The target was the chaperone protein DnaJ from Bacteroidota, possibly just one domain of it.

Target sequence: MVEIDLYTAVLGGEVTIPTLDGSVNLVVKPETQNNTKVRLKGKGFPIYKKEGEFGDLFVTYLVKLPTHLTQREKELFQELKNIKK

Starting binder sequence: DEEAELEAFFDEFIEKNMSDLSEKDKAFAKEQFKEWAEAAKKRGNSVKNFKAMMNVNAEQVREEIIAMLQ

Here is the predicted structure of the unmutated complex.
Amino acid sequence: MVEIDLYTAVLGGEVTIPTLDGSVNLVVKPETQNNTKVRLKGKGFPIYKKEGEFGDLFVTYLVKLPTHLTQREKELFQELKNIKK
Amino acid sequence: DEEAELEAFFDEFIEKNMSDLSEKDKAFAKEQFKEWAEAAKKRGNSVKNFKAMMNVNAEQVREEIIAMLQ
């Protein structure tokens, strides 16, 4: 499970994933839902008894809601809640 | 001493994520983790990032080990 903040999930951005080879930067699409699963081809673990071959890494996003909001932040979230299409 | 650091990390990881396995299967898992750590080191990965990789992907790490034991 890889945590992404609410703003990255909503607005899009990048997240860095640690892998066996180092790190990979993933583009997070705008409006990405919680529990979205991303396949990183060949970034998994060595395939048992198959030298030099690696499986895939499956990454699931955990969208983390902000906590300890300032008064201003609470006001902004309330405005978003009130907005009509 | 990176070897001692990794040894302690693997023991802690196994206790946290694989406490249900037999001592024989835990030993097997630890040997696989050592091989993965060597592969990571040869590819230039830091010990810090390797440990992060294990923790972030703990469920898949467990599934990989269990599949090897089949």

Every structure and binding outcome here was a computed prediction, with no experimental measurement behind it.

V61L, applied to the starting binder, yielded a design predicted to bind more loosely. The binder's V61, in its third helix, rested against the target's F45, and leucine kept that contact. The binder's N57 even gained a hydrogen bond to the backbone of target P18, so the contacts did not explain the decline. Perhaps the longer side chain fitted less comfortably. The starting binder remained the incumbent, the design to beat.

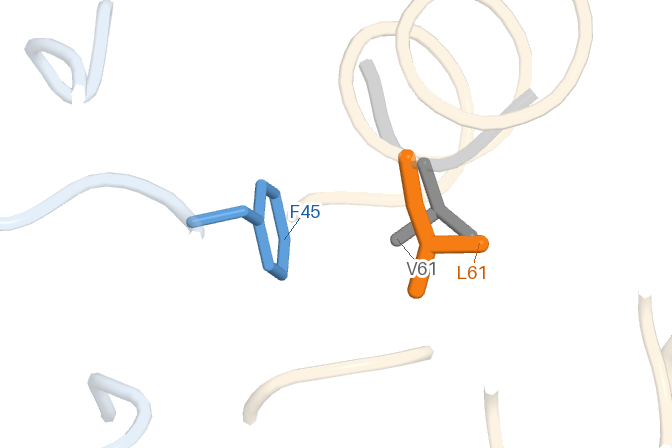
V61L beside the target's F45, with the old side chain in gray, the new one in orange and target residues in blue. In every panel, a dashed line is a polar contact in that particular model; the discussion ignores those that don't recur across predictions.

Predicted affinity following A39S/A40V turned out far lower. Both alanines sat in the binder's second helix, where A40 packed against the target's L20 and A39 only grazed it. After the change, the binder could no longer be placed reliably on the target. A branched valine may have crowded L20, and both new residues favor helices less than alanine does, but their effects could not be separated. We kept the incumbent.

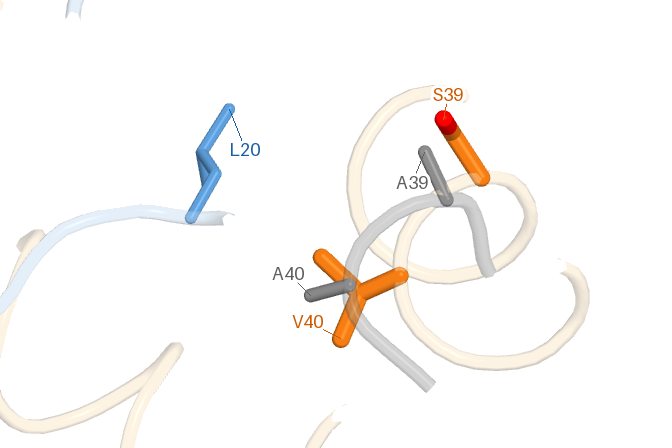
A39S/A40V, shown with the target's L20.

A37G left the binder about as potent as the incumbent in the predictions. This position was also in the second helix, but neither alanine nor glycine made lasting contact with the target. Glycine tends to loosen a helix, yet any such cost did not show here. The substitution was not carried forward.

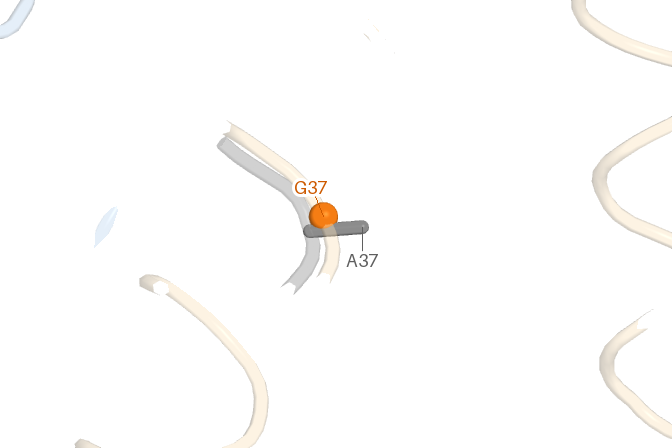
A37G, with no target residue near enough to be drawn.

N57F yielded a tighter predicted binder. In the binder's third helix, asparagine had packed only against the target's L57. Phenylalanine kept that contact and also reached I17 and V59, all nonpolar side chains on the target's strands. Nearby, the binder's N45 and F50 settled against target L20 as A40 came away from it. The likely reading was that an aromatic ring covered a greasy patch that a small amide had left exposed. This design became the incumbent.

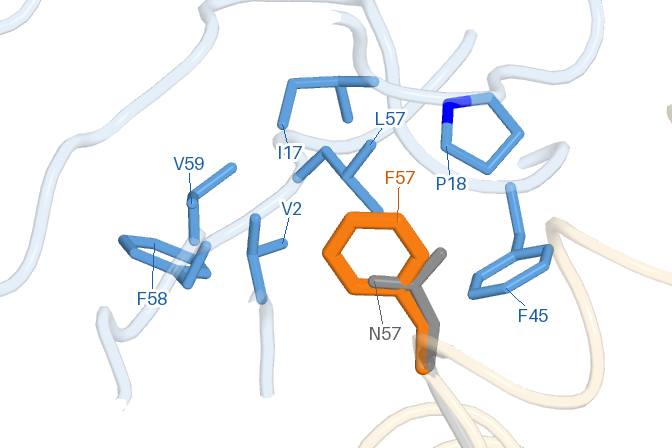
N57F among target residues including I17, L57 and V59.

Computed affinity after N45I came out much lower. The binder's N45, in the loop between its second and third helices, had hydrogen-bonded to the backbone of the target's T19 and L20. Isoleucine packed against L20 and D21, but its side chain could form no such bonds. The binder's N49 also lost its hold on target G22, and its R43 stopped packing on D21. New packing from the third helix did not compensate, suggesting that this target loop needed a polar partner. The incumbent stayed.

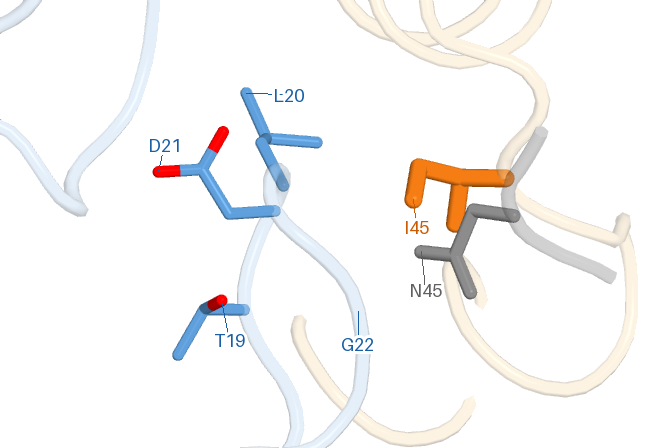
N45I beside the target's T19, L20, D21 and G22.

A52L was predicted to leave the binder about equally potent. Alanine, in the third helix, packed on the target's P18, and leucine did the same. The binder's A40 and N45 picked up contacts with target L20 and D21, to no net benefit. There seemed to be room for a larger side chain here but little for it to gain, so alanine was retained.

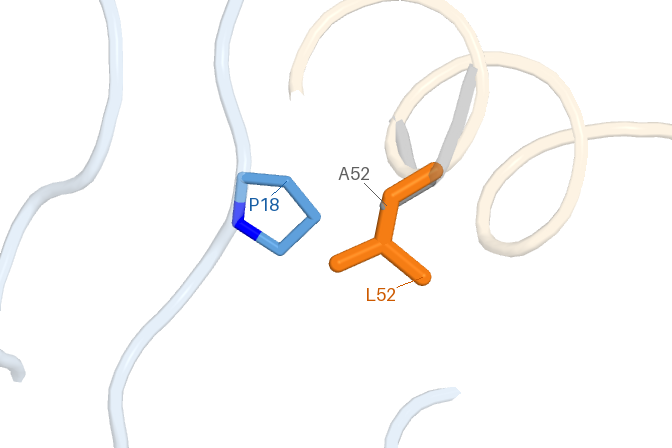
A52L next to the target's P18.

F28Y/Q60N, applied to the incumbent, gave a far looser binder by prediction. The binder's F28, in the second helix, had packed on the target's Y48. Its Q60, in the third, had lain against target F45 and L57 while hydrogen-bonding to the backbone of D56 and F58. The new design had no dependable bound structure. Asparagine, one carbon shorter, may have fallen short of that backbone, although tyrosine's added hydroxyl could also have been responsible. Both substitutions were dropped.

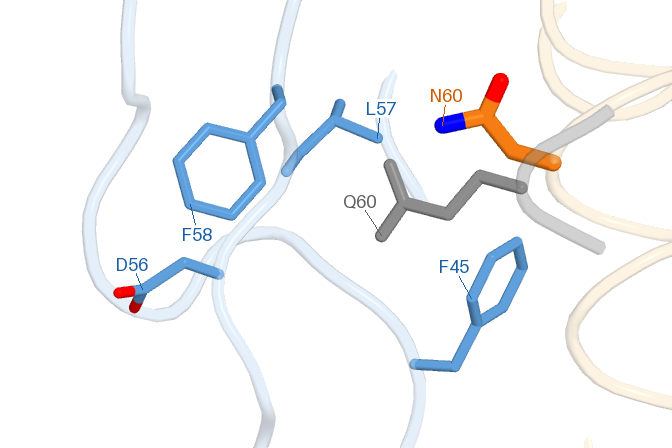
Q60N with the target's F45, D56, L57 and F58.

Modelled affinity following M53G turned out lower. From the third helix, the binder's methionine had stretched across the target's P18, T19, L20 and F45. Glycine merely brushed P18, T19 and L20, and lost F45 altogether. Despite some new packing by neighbors, the binder's F28 also parted from target Y48. Removing the side chain probably left a hollow in the middle of the interface, and may have softened the helix too. We stayed with the incumbent.

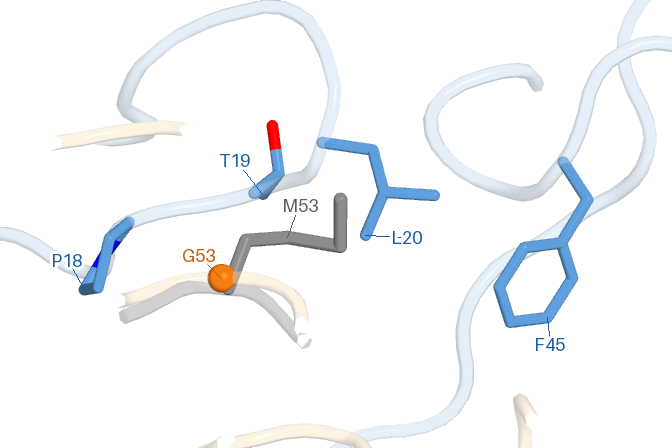
M53G facing the target's P18, T19, L20 and F45.

F57R rendered the binder far less potent in the calculations. The binder's phenylalanine had covered the target's I17, L57 and V59, and with arginine no convincing complex emerged. We therefore had no new contacts to inspect, but burying a charge against those side chains would be costly. That fitted the earlier preference for phenylalanine over polar asparagine, and F57 stayed.

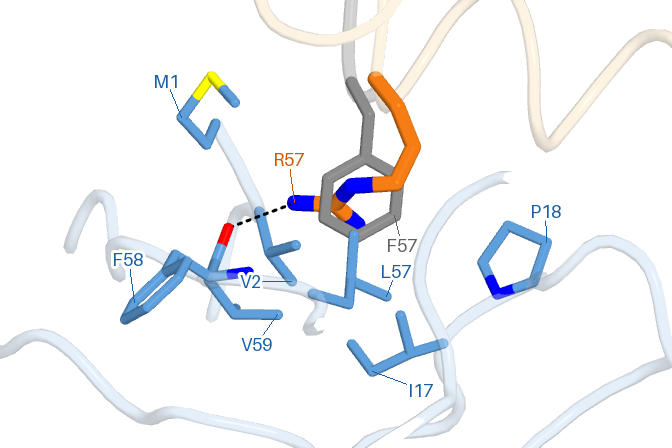
F57R with nearby target residues, including I17, L57 and V59.

N45Q yielded a binder expected to hold the target more loosely. Glutamine offered the same amide on a longer stalk, and it still packed on the target's L20. However, it bonded to the backbone of G22 instead of T19 and L20, while the binder's N49 lost its own bond to G22. This was a milder setback than isoleucine, which suggested that both an amide and the right reach mattered in this binder loop. Asparagine was kept.

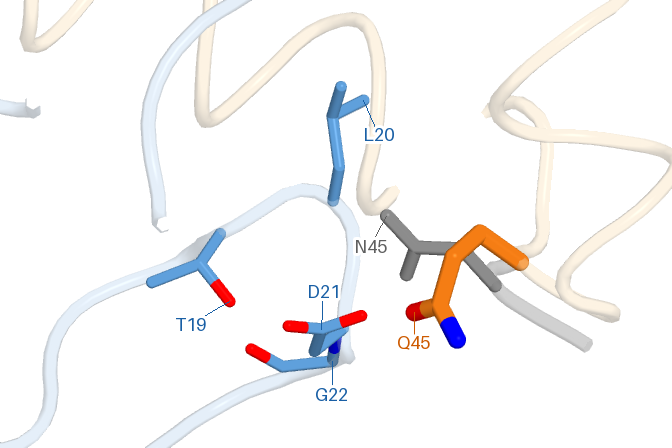
N45Q alongside the target loop from T19 to G22.

Predicted affinity with R43E/F50W fell a long way. The binder's R43, in the second helix, had formed a salt bridge with the target's D21 and packed on D21 and F54. Glutamate kept only the F54 contact. In the third helix, tryptophan packed on target L20 as F50 had, while the binder's N45 lost its bond to T19. Repulsion between glutamate and D21 was a plausible cause, but the bulkier ring could have contributed. Neither substitution was carried forward.

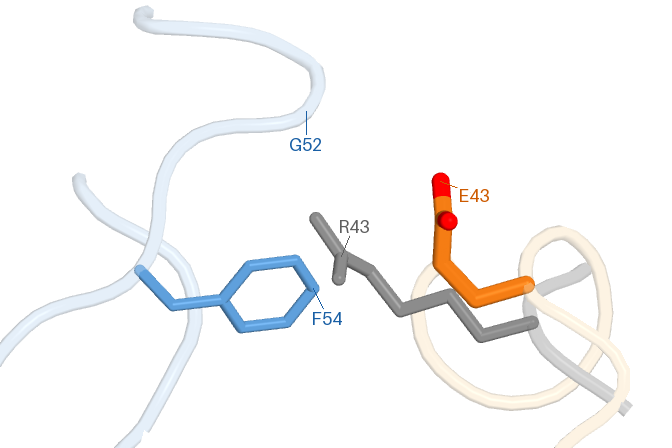
R43E near the target's G52 and F54, with the old binder laid onto the new pose.

D1S/V61A made the binder more potent than the incumbent, according to the prediction. The binder's first residue had no stable target contact before or after. At position 61, alanine still packed on the target's F45. The binder's M54 now reached F45 too, and A40 returned to target L20, while E64 eased off F45 and R43 stopped packing on D21. Since leucine had done worse at 61, a smaller residue may have let the helix sit closer, though D1S was never tested alone. Both substitutions entered the new incumbent.

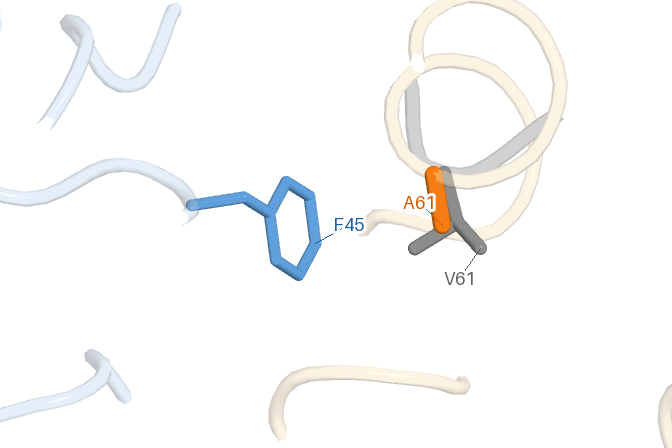
V61A against the target's F45.

W36F/M68F produced a looser predicted binder. In the second helix, phenylalanine at 36 kept tryptophan's contacts with the target's F45 and P46. Near the end of the third, phenylalanine at 68 kept methionine's contact with target Y48 and added I47. The clearer loss lay elsewhere: the binder's Q60 gave up its packing on target F45 and L57 and its bond to D56, though it gained packing on F58. Either ring might have shifted the binder, and the incumbent stood.

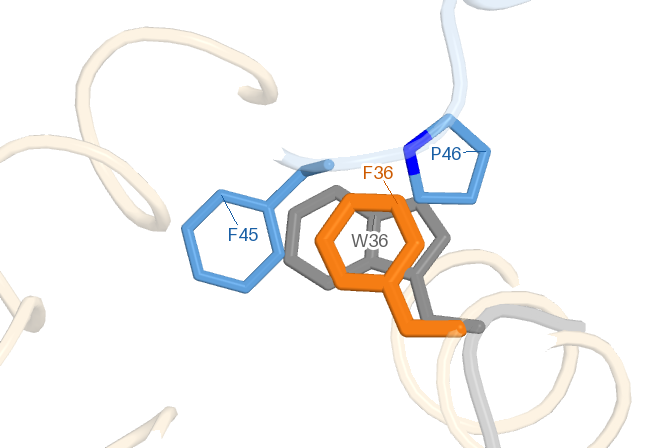
W36F with the target's F45 and P46.

Computed affinity following A40W/M68R was far lower. The binder's tryptophan at 40 touched the target's F45 as well as L20, and its arginine at 68 stayed on Y48 while bonding to the backbone of P46. Yet the binder's N45 exchanged its bond to target T19 for one to G22, and N49 lost packing on P18 and G22. The large ring may have pried that region out of position, consistent with the earlier design containing A40V, although neither isolated position 40. We discarded the pair.

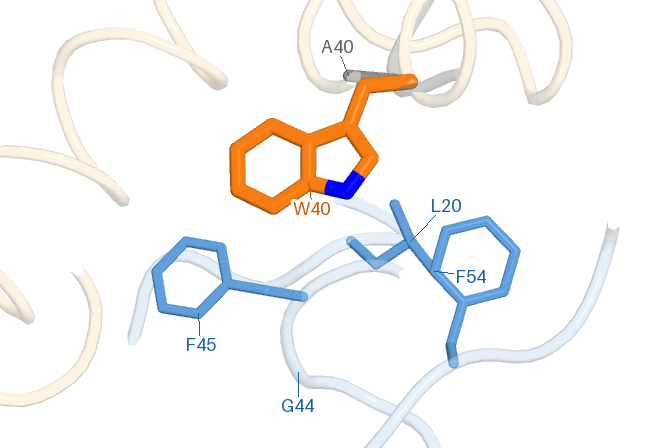
A40W among the target's L20, G44, F45 and F54.

Q60F/E64Y was predicted to make the binder much less potent. Both positions lay in the third helix. Phenylalanine packed on the target's F45, L57 and F58 but could not keep glutamine's bonds to the backbone of D56 and F58. Tyrosine packed on F45 and bonded to its backbone, where glutamate had hardly made contact. Meanwhile, the binder's A40 left target L20 and its M54 left F45. Lost hydrogen bonds, crowding or both may have outweighed the added packing, and the incumbent was retained.

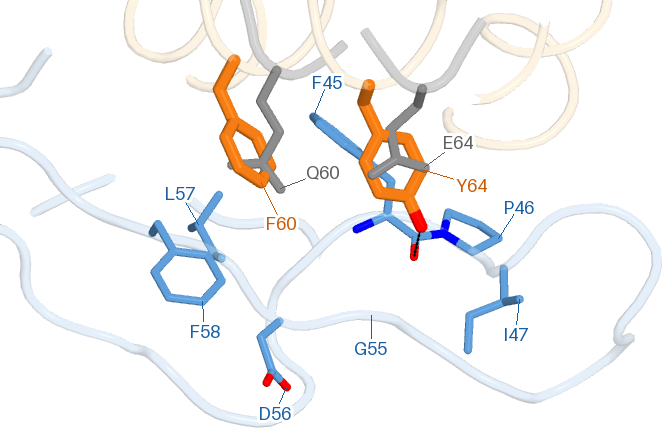
Q60F/E64Y with target residues including F45, D56, L57 and F58.

E7S yielded a binder roughly equivalent to the incumbent in predicted strength. The position belonged to the binder's first helix, and neither glutamate nor serine engaged the target in a sustained way. Removing a charge outside the interface apparently mattered little, and E7 stayed.

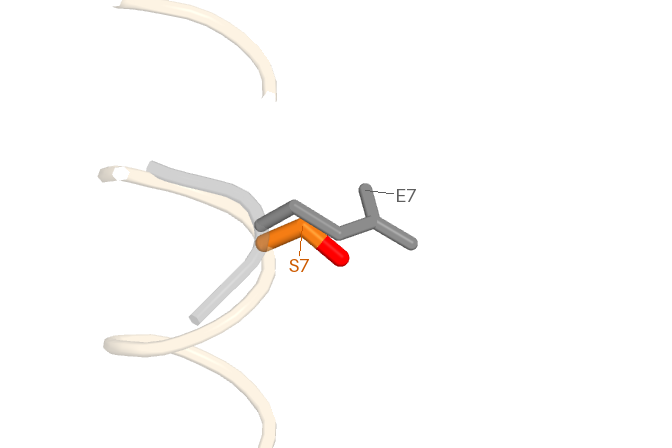
E7S, with no target residue within drawing range.

Modelled affinity after S19A was essentially unchanged. This serine sat in the loop following the binder's first helix and made no persistent contact with the target, nor did alanine. Its hydroxyl seemed dispensable, but removing it offered nothing, so the incumbent remained.

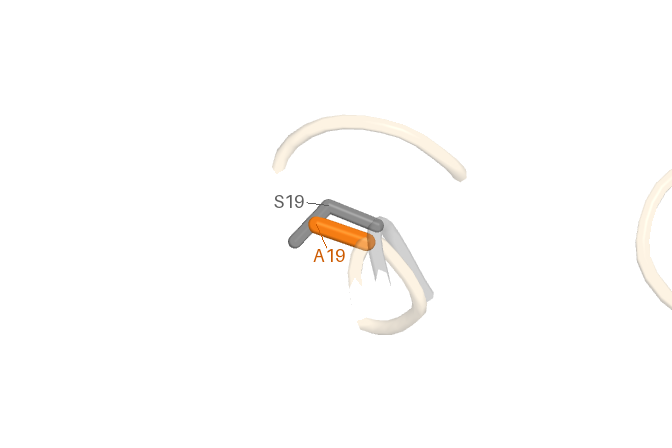
S19A, where no target residue lies close enough to appear.

W36F/F57Y left the binder less potent in the predictions. The binder's F36 again kept the contacts with target F45 and P46. Its tyrosine at 57 held on to F45, L57 and V59, but traded I17 for packing and a backbone hydrogen bond at P18. The binder's F50 and Q60 lost packing on target L20 and L57, respectively. The hydroxyl may have drawn the ring off its nonpolar patch, though W36F had now appeared in two weaker designs and could have been responsible. Neither substitution was kept.

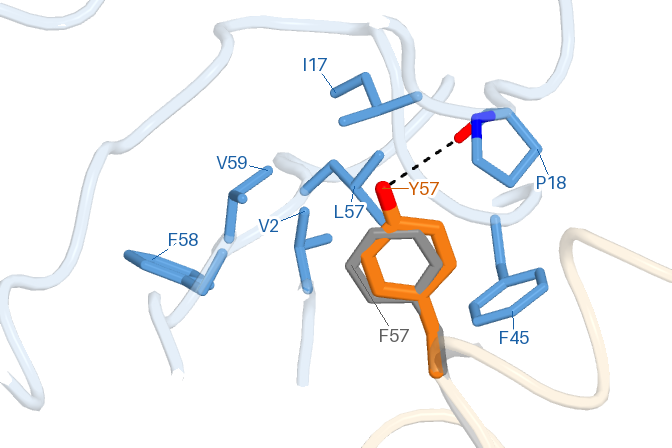
F57Y with target residues including I17, P18, F45, L57 and V59.

M53F, applied to the incumbent, yielded a tighter predicted binder. Phenylalanine preserved methionine's contacts with the target's P18, T19, L20, F45 and L57, losing only G44. The binder's R43 and N45 regained packing on target D21, while its N49 lost some contacts along P18 to G22. The contacts alone did not account for the gain. Given the decline with glycine, a large, rigid ring probably filled this site better than flexible methionine. The design became the incumbent.

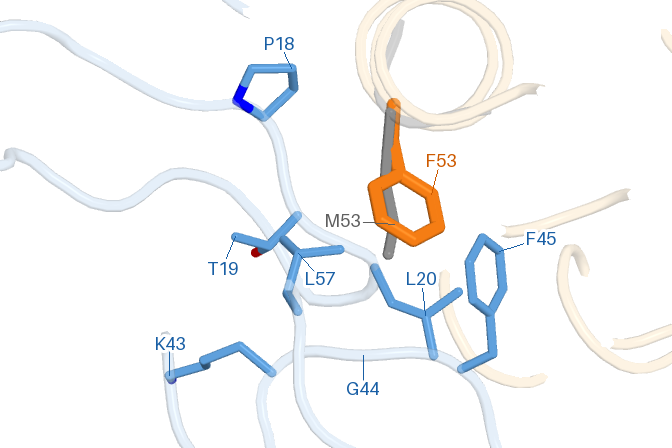
M53F surrounded by target residues including P18, T19, L20, F45 and L57.

That design, carrying D1S/M53F/N57F/V61A, was the best overall. It was predicted to bind far better than the starting binder, with a confidently modelled interface.

Final binder sequence: SEEAELEAFFDEFIEKNMSDLSEKDKAFAKEQFKEWAEAAKKRGNSVKNFKAFMNVFAEQAREEIIAMLQ

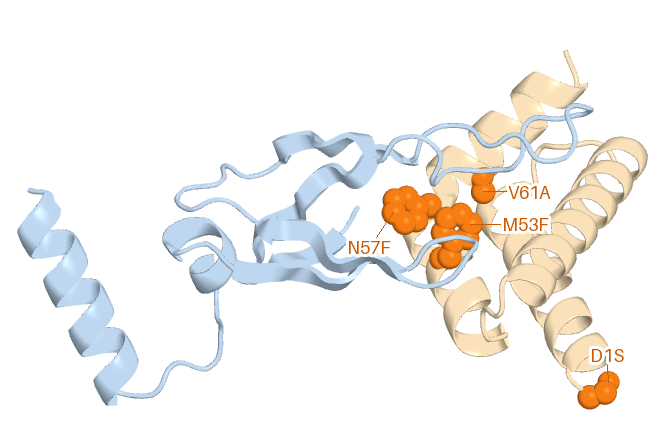
The whole final complex, with the target in pale blue, the binder in pale orange and side chains that differ from the start as orange spheres.

So what did this target want? The predictions favored a hydrophobic center on the binder's third helix, with F53 spanning the target's P18 to L20, F45 and L57, and F57 covering I17, L57 and V59. Those two substitutions were each beneficial on their own. Around them, the predictions favored asparagine at binder position 45, whose length suited the backbone of target T19 and L20, with N49 bonding to G22 and S23.

Other preferences rested on paired substitutions and were less certain. They pointed to small residues at binder positions 40 and 61, facing target L20 and F45, and to glutamine at 60 for the backbone around F58. They also supported keeping the binder's R43 near target D21, W36 over F45 and P46, and F28 and M68 against Y48.

The predictions argued against emptying binder position 53, putting a charge at 57, lengthening the side chain at 45 or making it nonpolar, and enlarging 61. More tentatively, they warned against bulk at 40, an acid at 43, and aromatic rings that displaced backbone hydrogen bonds. The single substitutions tried outside the interface made little predicted difference.